# Fitting an antibody Fv to a DUF3572 family protein

This site poses a mixed chemical problem: a largely helical surface sets leucines, alanines and aromatic rings among many acidic side chains. A binder has to cover the nonpolar parts without stranding charges away from water. The target is a DUF3572 family protein from Alphaproteobacteria, possibly a single domain of it. All structures and binding changes here come from computation, not from experiment.

Target: MDKDRAEIISINCLSFIAADEKYLAGYLNLTGTDIYQLKKNTENPDEMPSILASVLDYLMQNETYLIEFSEVYEVDPTDIQKARRLFPGADLF

Starting Fv: VH: EVQLVESGAEVKKPGSSVKVSCKASGGSLSNAAISWVRQAPGQGLEWMGGITPVLDLTNYAQKFQGRVTITADRSTSTVYMELSGLRSEDTAVYYCARLKGGRYYRGLDLWGRGTLVTVSS VL: QSVLTQPPSASGTPGQRVTISCSGSSSNIGRSAVYWYQQLPGTAPKLLIYRNDKRPSGVPDRFSGSKSGTSASLAISGLRSEDEADYYCATLDQSLNEDVFGGGTKLTVL

Predicted structure:
């Protein structure tokens, strides 16, 4: 998977969860952060890759949200997993 | 009932900038995204860009990249669109529109009345 | 120049069924959900159809949407004079990473 494509997918995932109160609240609760810290980290290029990794993980753990995102953005759910491997904390082999 | 209230019409000279405001009245922007869509006289709709205000996360159409800046002030529930380097072809009605999350993922389900910007010498 | 292609006009008489086509590509309609907007004369657009075929609350069931391949269609059954408006399709273009609109179709009710 192309690195630029993985970033576009991941940024769109972030926008997807952030524009829905329920999805955003679930993400903040799961990651143990708050909205002010999240916003600060998305403004920091050194922290953004870790944020995108955590957003992809959140989507992959919630099949309903993953399917909804996949329908709107026409992203194969397996491409979410492929994109995840290009961000921090991905070594599972 | 939430309404999007846009700033008033403007007349601008070529080469100047315009900043249009869009205020959410009767609600907040904390769980929404805002798009800016323009419509030149007698023409169709054109997406300019959008913002997720809770994160100040922006996306701009390539055509406007470098000329458009979209910002949000969550304390006043207001989004701003600034367009620089104005030309006569930028004469249009500028709409702000809300993207509500969930069932309307990319559907713009609430629109402002529009702001006419006229660019003339 | 619109990324999505719509006929510039359509017409019908009261009670008829009218369809409005929207043609795109594999980078947009072929991959993304389609939305339809109605714009009555002198007003802002209104969301008519979301996610291909779903209606917001308050939109009559005589409006329906469909999508096949790289094309979408809006159907209006039981046509009424108040349906005279401009209609726009819209979707995400995945290659541009932008929302794109069709050029619009002016529906005239005769």
């Amino acid at each position: 998977m192309d690195k630029d494509r993985a970033e576009i997918i991941s940024i769109n995932c972030l926008s997807f969860i952030a524009a829905d109160e329920k999805y955003l609240a679930g993400y903040l609760n799961l990651t143990g952060t708050d909205i002010y810290q999240l916003k600060k980290n998305t403004e920091n290029p050194d922290e953004m890759p870790s944020i995108l990794a955590s957003v992809l993980d959140y989507l992959m753990q919630n099949e309903t949200y993953l399917i909804e995102f996949s329908e709107v953005y026409e992203v194969d759910p397996t491409d979410i997993q492929k994109a995840r491997r290009l961000f921090p904390g991905a070594d599972l082999f | 009932e939430v309404q999007l209230v846009e700033s008033g019409a403007e007349v601008k000279k070529p080469g100047s900038s315009v900043k249009v405001s869009c205020k959410a009245s009767g609600g907040s922007l904390s769980n929404a995204a805002i798009s800016w869509v323009r419509q030149a006289p007698g023409q169709g709709l054109e997406w300019m860009g959008g913002i997720t205000p809770v994160l100040d996360l922006t996306n701009y159409a390539q055509k406007f990249q470098g000329r458009v800046t979209i910002t949000a002030d969550r304390s006043t529930s207001t989004v701003y669109m600034e367009l620089s380097g104005l030309r006569s072809e930028d004469t249009a009605v500028y709409y702000c529109a809300r993207l509500k999350g969930g069932r309307y993922y990319r559907g713009l389900d609430l629109w402002g009345r529009g702001t006419l910007v006229t660019v003339s010498s | 120049q619109s990324v999505l292609t719509q006929p510039p006009s359509a017409s019908g008489t009261p009670g008829q069924r009218v369809t409005i086509s929207c043609s795109g590509s594999s980078s947009n309609i072929g991959r993304s959900a389609v939305y339809w907007y109605q714009q009555l004369p002198g007003t802002a657009p209104k969301l008519l159809i979301y996610r291909n075929d779903k209606r917001p609350s308050g939109v009559p069931d005589r409006f329906s949407g469909s999508k096949s391949g790289t094309s979408a269609s809006l159907a209006i059954s039981g046509l009424r004079s108040e349906d005279e408006a401009d209609y726009y399709c819209a979707t995400l273009d995945q290659s541009l990473n932008e929302d794109v609109f069709g050029g619009g179709t002016k529906l005239t009710v005769l």

Numbering runs sequentially along each chain. HC and LC mark the binder's heavy and light chains; residues without either label belong to the target. The starting Fv, which the model cannot place reliably, is the first working design.

## 1. HC N31H

Carrying HC N31H, the binder is predicted to attach to the target far more firmly. With asparagine at this CDR-H1 position there is no dependable pose; now HC His31 rests against Glu21. The broader, still polar ring plausibly suits that acidic edge. This becomes the working design.

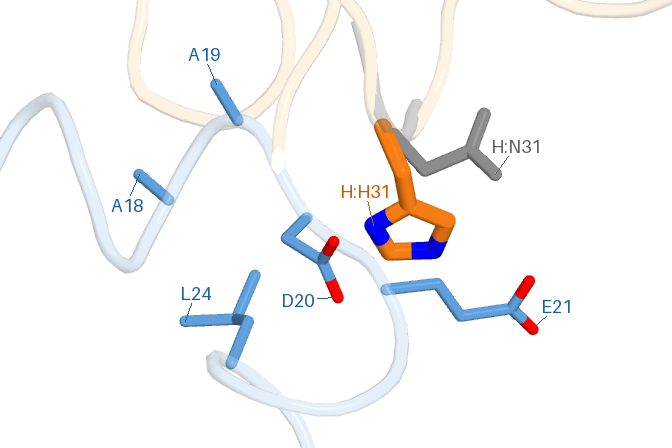
HC N31H beside target Ala18 to Glu21 and Leu24, with the old side chain gray, the new one orange and target residues blue. Only one of the repeated predictions is pictured each time, with dashes for its possible hydrogen bonds; some don't hold up in repeat predictions, and the text doesn't count them.

## 2. HC G101T, G102R, Y105M

For the CDR-H3 variant HC G101T, G102R and Y105M, the prediction is better binding. Both glycines only graze the target, as does HC Thr101, but HC Arg102 forms a salt bridge with Asp20. HC Tyr105 lies against Ser15, Phe16, Val72 and Tyr73 and hydrogen-bonds to the Phe16 backbone, whereas methionine just brushes Val72.

Nearby, HC Arg103 and HC Tyr104 engage Glu68, the latter also Glu71, while HC Arg106 and LC Ala33 lose hydrogen bonds. New contacts with acidic residues may outweigh the losses, though no mutation is isolated. All three carry forward.

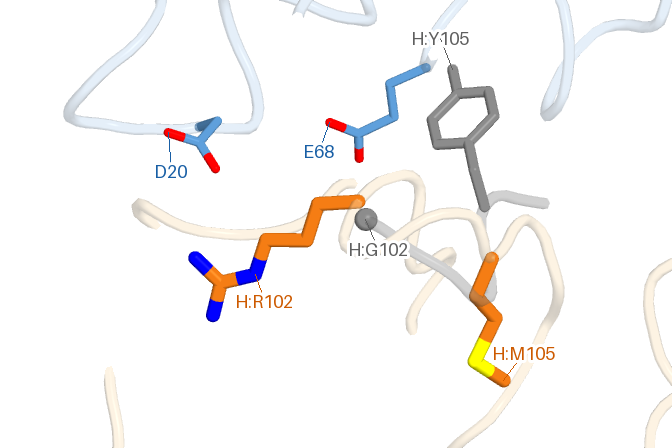
HC Y105M and G102R near target Asp20 and Glu68, with the old binder laid onto the new pose.

## 3. HC S28N

Once HC S28N is introduced, the binder is expected to be neither tighter nor weaker. Neither side chain at this CDR-H1 position keeps in contact with the target, which likely explains the indifference. HC Ser28 stays.

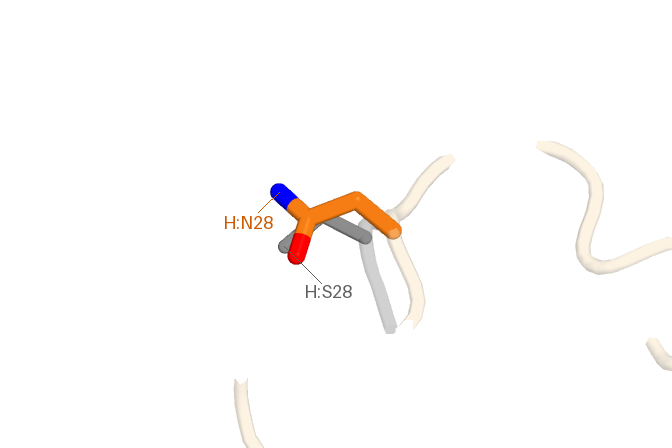
HC S28N, with no target residue close enough to draw.

## 4. HC L55Y; LC N52R, L92Y

With HC L55Y, LC N52R and LC L92Y, modelled attachment is far less firm. In the working design, HC Leu55 of CDR-H2 nestles among Leu14, Ala18, Ile35, Leu38 and Lys39. LC Asn52 (CDR-L2) hydrogen-bonds to Glu74, and LC Leu92 (CDR-L3) leans on Tyr73. The variant has no reliable pose. Three larger side chains may crowd the interface, but the blame cannot be divided. None is kept.

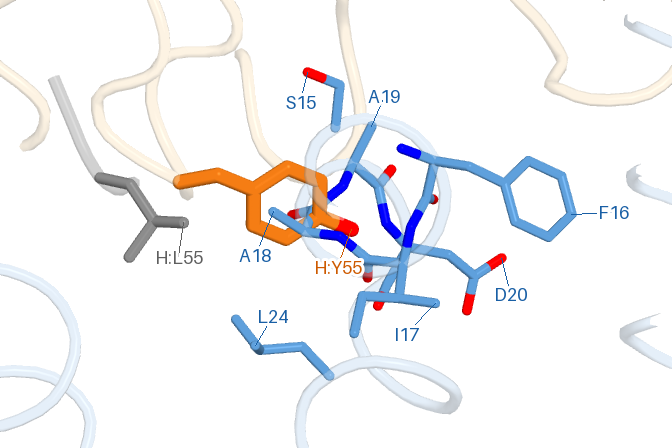
HC L55Y near target Ser15 to Asp20 and Leu24, with the variant laid onto the earlier pose.

## 5. HC D56T, R106E; LC A33H

The variant with HC D56T, HC R106E and LC A33H is predicted to bind far worse, and cannot be placed with confidence. It gives up the salt bridge from HC Asp56 (CDR-H2) to Lys39. It also puts an acid where HC Arg106 (CDR-H3) covers Val72 and Tyr73, and a ring where LC Ala33 (CDR-L1) meets Glu74. Lost pairing, repulsion and crowding are all plausible. The working design stands.

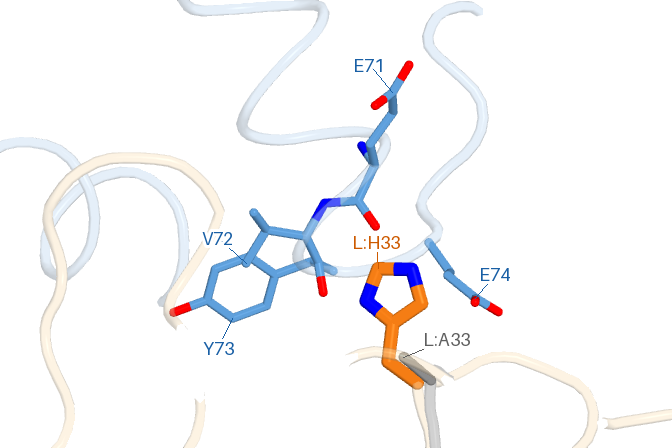
LC A33H near target Glu71 to Glu74, with the variant laid onto the earlier pose.

## 6. HC T52I; LC A33S

Once HC T52I and LC A33S are in place, the Fv becomes a tighter binder in the model. In CDR-H2, HC Thr52 contacts Ala18; the longer, nonpolar isoleucine covers Ser15 too. LC Ser33 replaces simple packing against Glu74 with hydrogen bonds from its backbone and hydroxyl. Either could help, and both are kept.

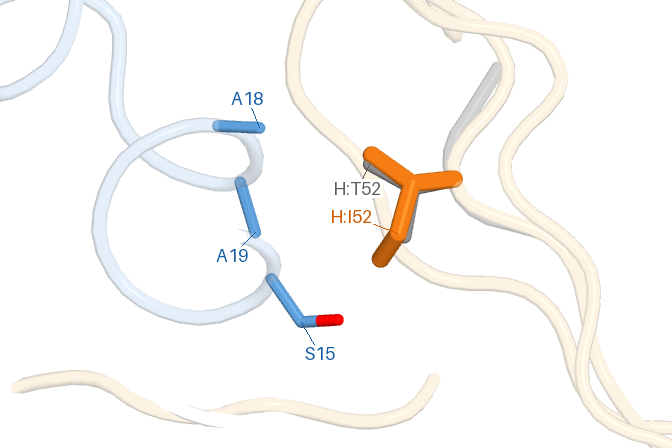
HC T52I beside target Ser15, Ala18 and Ala19.

## 7. HC I52Q, L55P

Carrying HC I52Q and L55P, the binder is expected to hold less firmly. HC Gln52 retains Ala18 but loses Ser15, and HC Pro55 retains Leu38 and Lys39 but loses Leu14 and Ala18. HC Val54 also comes away from Ala18 and Leu24. HC His31 shifts from Asp20 toward Ala18 and Ala19, apparently without making up for the thinner nonpolar packing. Both mutations are dropped.

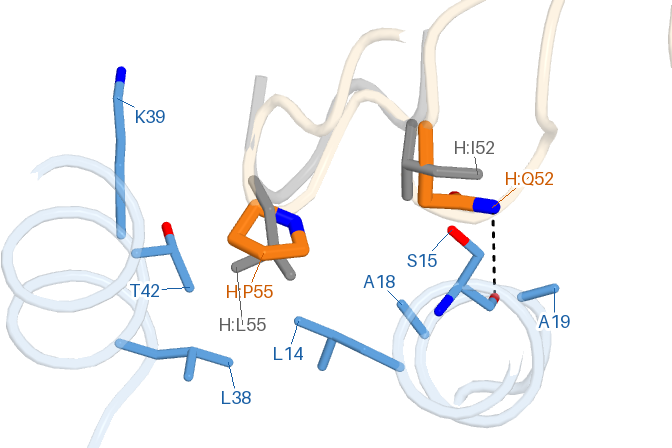
HC L55P and I52Q among target Leu14, Ser15, Ala18, Ala19, Leu38, Lys39 and Thr42.

## 8. HC D56N; LC L92I

For HC D56N with LC L92I, the computed result is worse binding. Neutral HC Asn56 removes a like-charge approach to Glu43, but forfeits the Lys39 salt bridge and only skims that lysine. LC Ile92 loses leucine's already faint contact with Tyr73. The salt bridge seems the likelier cost, although the mutations are not separated. Neither is kept.

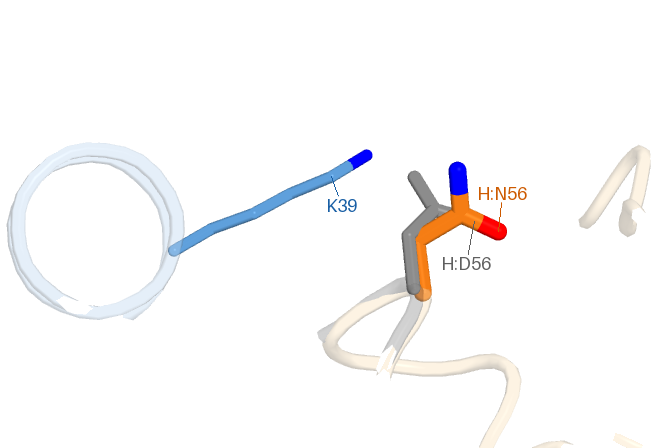
HC D56N beside target Lys39.

## 9. HC T101V, R103N

Once HC T101V and R103N enter CDR-H3, predicted binding is about the same. Valine settles against Phe16, where threonine makes only glancing contacts. The HC 103 hydrogen bond to Glu68 survives, plausibly because it uses the binder's backbone. HC Tyr104 adds a backbone bond to Glu68 and LC Lys67 pairs with Glu74, while HC Leu57 leaves Ser15. The working design is unchanged.

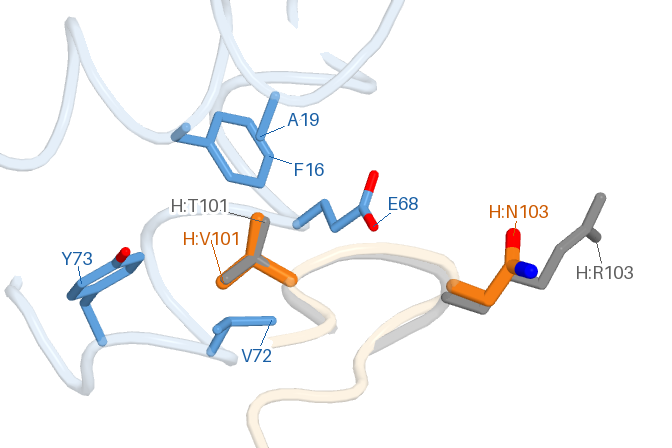
HC T101V and R103N with target Phe16, Ala19, Glu68, Val72 and Tyr73.

## 10. HC L57Y

With HC L57Y, the binder is predicted to attach far less firmly. This CDR-H2 leucine lies against Leu14 and Ser15; tyrosine reaches Ile11 and Met48 instead, and HC Val54 loses Ala18. The ring seems to fit poorly in leucine's place. New polar contacts, from HC Tyr104 to Glu68 and LC Lys67 to Glu74, do not rescue it. Leucine stays.

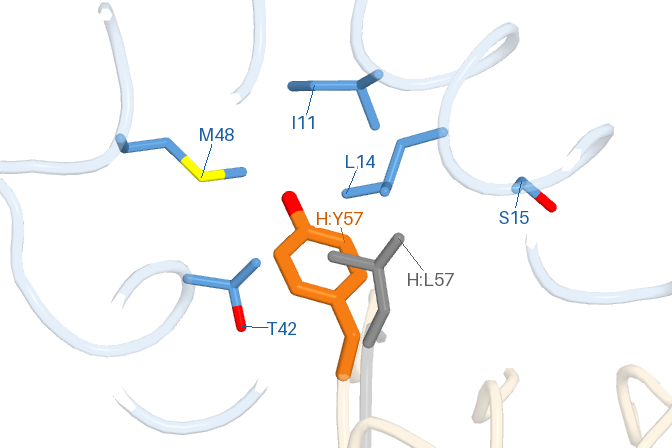
HC L57Y with target Ile11, Leu14, Ser15, Thr42 and Met48.

## 11. HC L55D

The HC L55D variant binds far worse in the model, with no trustworthy pose. A short, charged side chain replaces the leucine that fits among Leu14, Ala18, Leu38 and Lys39. Burying a carboxylate there is probably costly, even beside a lysine. It is discarded.

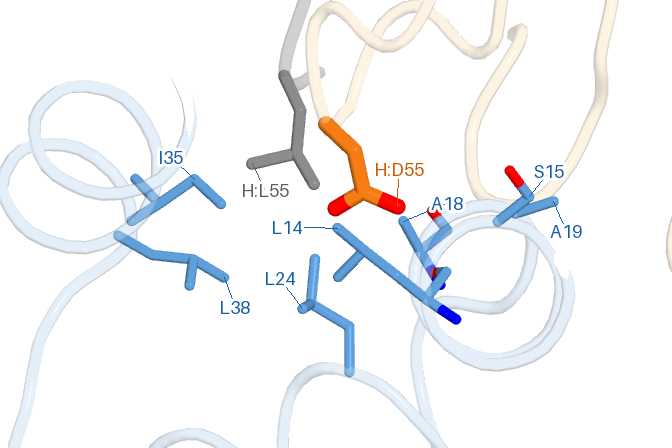
HC L55D near target Leu14, Ser15, Ala18, Ala19, Leu24, Ile35 and Leu38, with the variant laid onto the earlier pose.

## 12. HC I52R, L57F, Y104D

Once HC I52R, L57F and Y104D are introduced, the Fv is expected to be a far weaker binder, and its placement becomes uncertain. Bulkier residues replace the two CDR-H2 side chains flanking Ser15, and an acid replaces the CDR-H3 tyrosine lying on Glu68 and Glu71. Crowding, repulsion or both could be responsible. None carries forward.

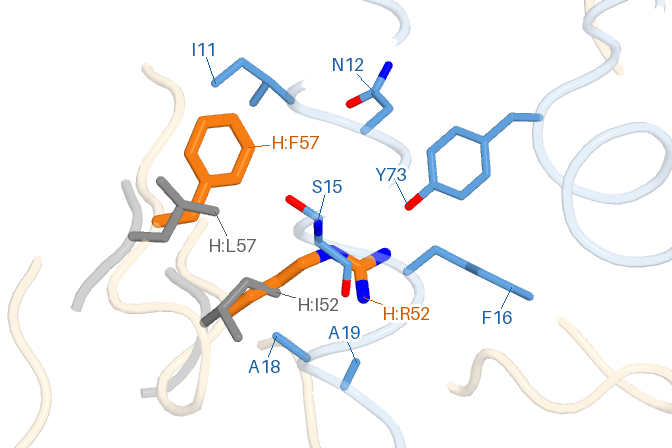
HC L57F and I52R near target Ile11, Asn12, Ser15, Phe16, Ala18, Ala19 and Tyr73, with the variant laid onto the earlier pose.

## 13. HC A32V, R106K

Carrying HC A32V and R106K, the binder has a far less firm predicted hold. HC Val32 in CDR-H1 grazes Ala19 as alanine does, and HC Lys106 covers Val72 and Tyr73 as arginine does. LC Gln94 even gains a hydrogen bond to the Glu74 backbone. The contacts do not explain the drop. Both mutations are set aside.

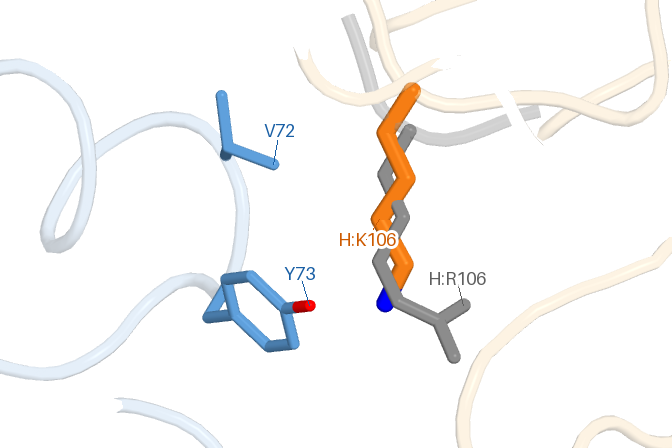
HC R106K beside target Val72 and Tyr73.

## 14. HC L55A

For HC L55A, the prediction is far worse binding, without a dependable pose. Alanine is nonpolar but probably too short to span Leu14, Ala18, Leu38 and Lys39 as leucine does. Together with the aspartate result, this suggests that the position needs nonpolar bulk. Leucine remains.

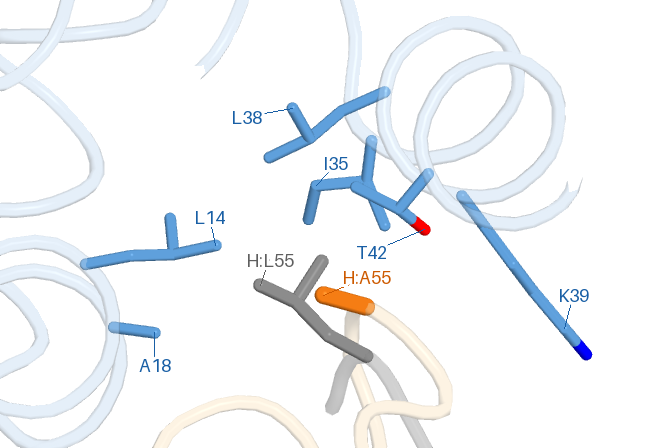
HC L55A with target Leu14, Ala18, Ile35, Leu38, Lys39 and Thr42.

## 15. HC R103F, Y104R

Once HC R103F and Y104R are introduced, modelled binding becomes far tighter. HC Phe103 loses the backbone bond to Glu68 and makes no lasting target contact. HC Arg104 gives up tyrosine's packing on Glu68 but stays against Glu71 and forms a salt bridge with it, as LC Arg51 loses its own. Moving CDR-H3's positive charge along by one residue plausibly suits Glu71, though neither mutation is tested alone. Both join the working design.

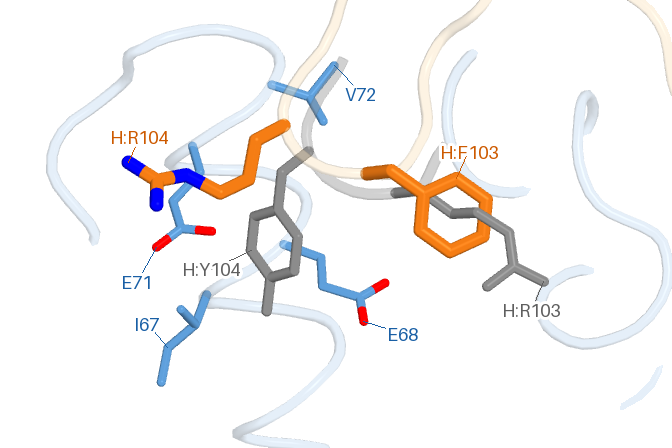
HC Y104R and R103F near target Ile67, Glu68, Glu71 and Val72.

## 16. LC S33A

With LC S33A, the binder is predicted to attach less firmly. Alanine keeps the backbone hydrogen bond to Glu74 but cannot make the side-chain one. This reversion isolates the serine and suggests that its hydroxyl contributes. LC Ser33 stays.

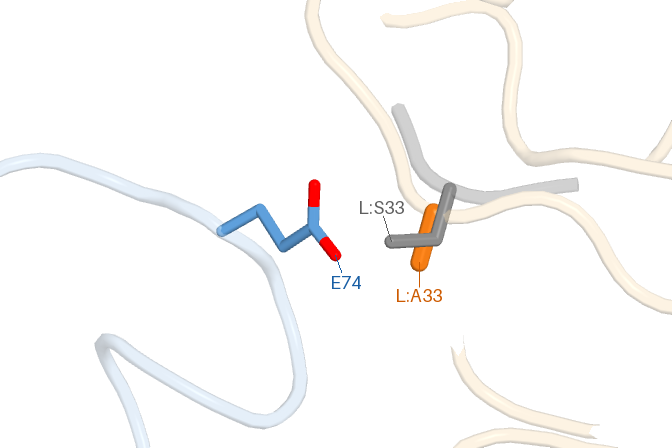
LC S33A beside target Glu74.

## What this target wants from a binder

The best design is variant 15, with a confidently modelled interface and far better predicted binding than the start. It carries HC N31H, T52I, G101T, G102R, R103F, Y104R and Y105M, plus LC A33S.

Final Fv: VH: EVQLVESGAEVKKPGSSVKVSCKASGGSLSHAAISWVRQAPGQGLEWMGGIIPVLDLTNYAQKFQGRVTITADRSTSTVYMELSGLRSEDTAVYYCARLKTRFRMRGLDLWGRGTLVTVSS VL: QSVLTQPPSASGTPGQRVTISCSGSSSNIGRSSVYWYQQLPGTAPKLLIYRNDKRPSGVPDRFSGSKSGTSASLAISGLRSEDEADYYCATLDQSLNEDVFGGGTKLTVL

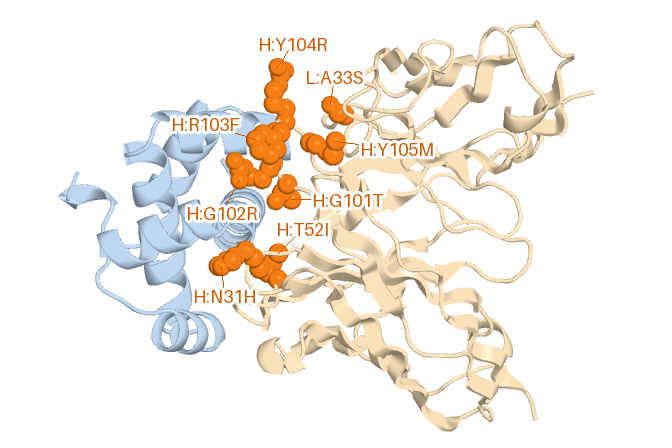
The final complex, with the target pale blue, the binder pale orange and side chains that differ from the start as orange spheres.

The predictions favor medium-sized aliphatic side chains in CDR-H2. HC Ile52, Val54, Leu55 and Leu57 together cover the patch around Leu14, Ser15, Ala18, Leu24, Ile35 and Leu38, with the clearest evidence for the two leucines.

Around that patch, they favor complementary polar groups: HC His31 at Asp20 and Glu21, and a small hydroxyl at LC 33 for Glu74. Salt bridges join HC Arg102 to Asp20, HC Arg104 to Glu71 and HC Asp56 to Lys39, while HC Arg106 covers Val72 and Tyr73. These four positions are varied only alongside others, so their individual value is less certain.

The predictions argue against shrinking or charging HC Leu55 and against an aromatic ring at HC 57. More tentatively, they disfavor neutralizing HC Asp56 or placing acids in CDR-H3 opposite the Glu68 to Glu74 stretch.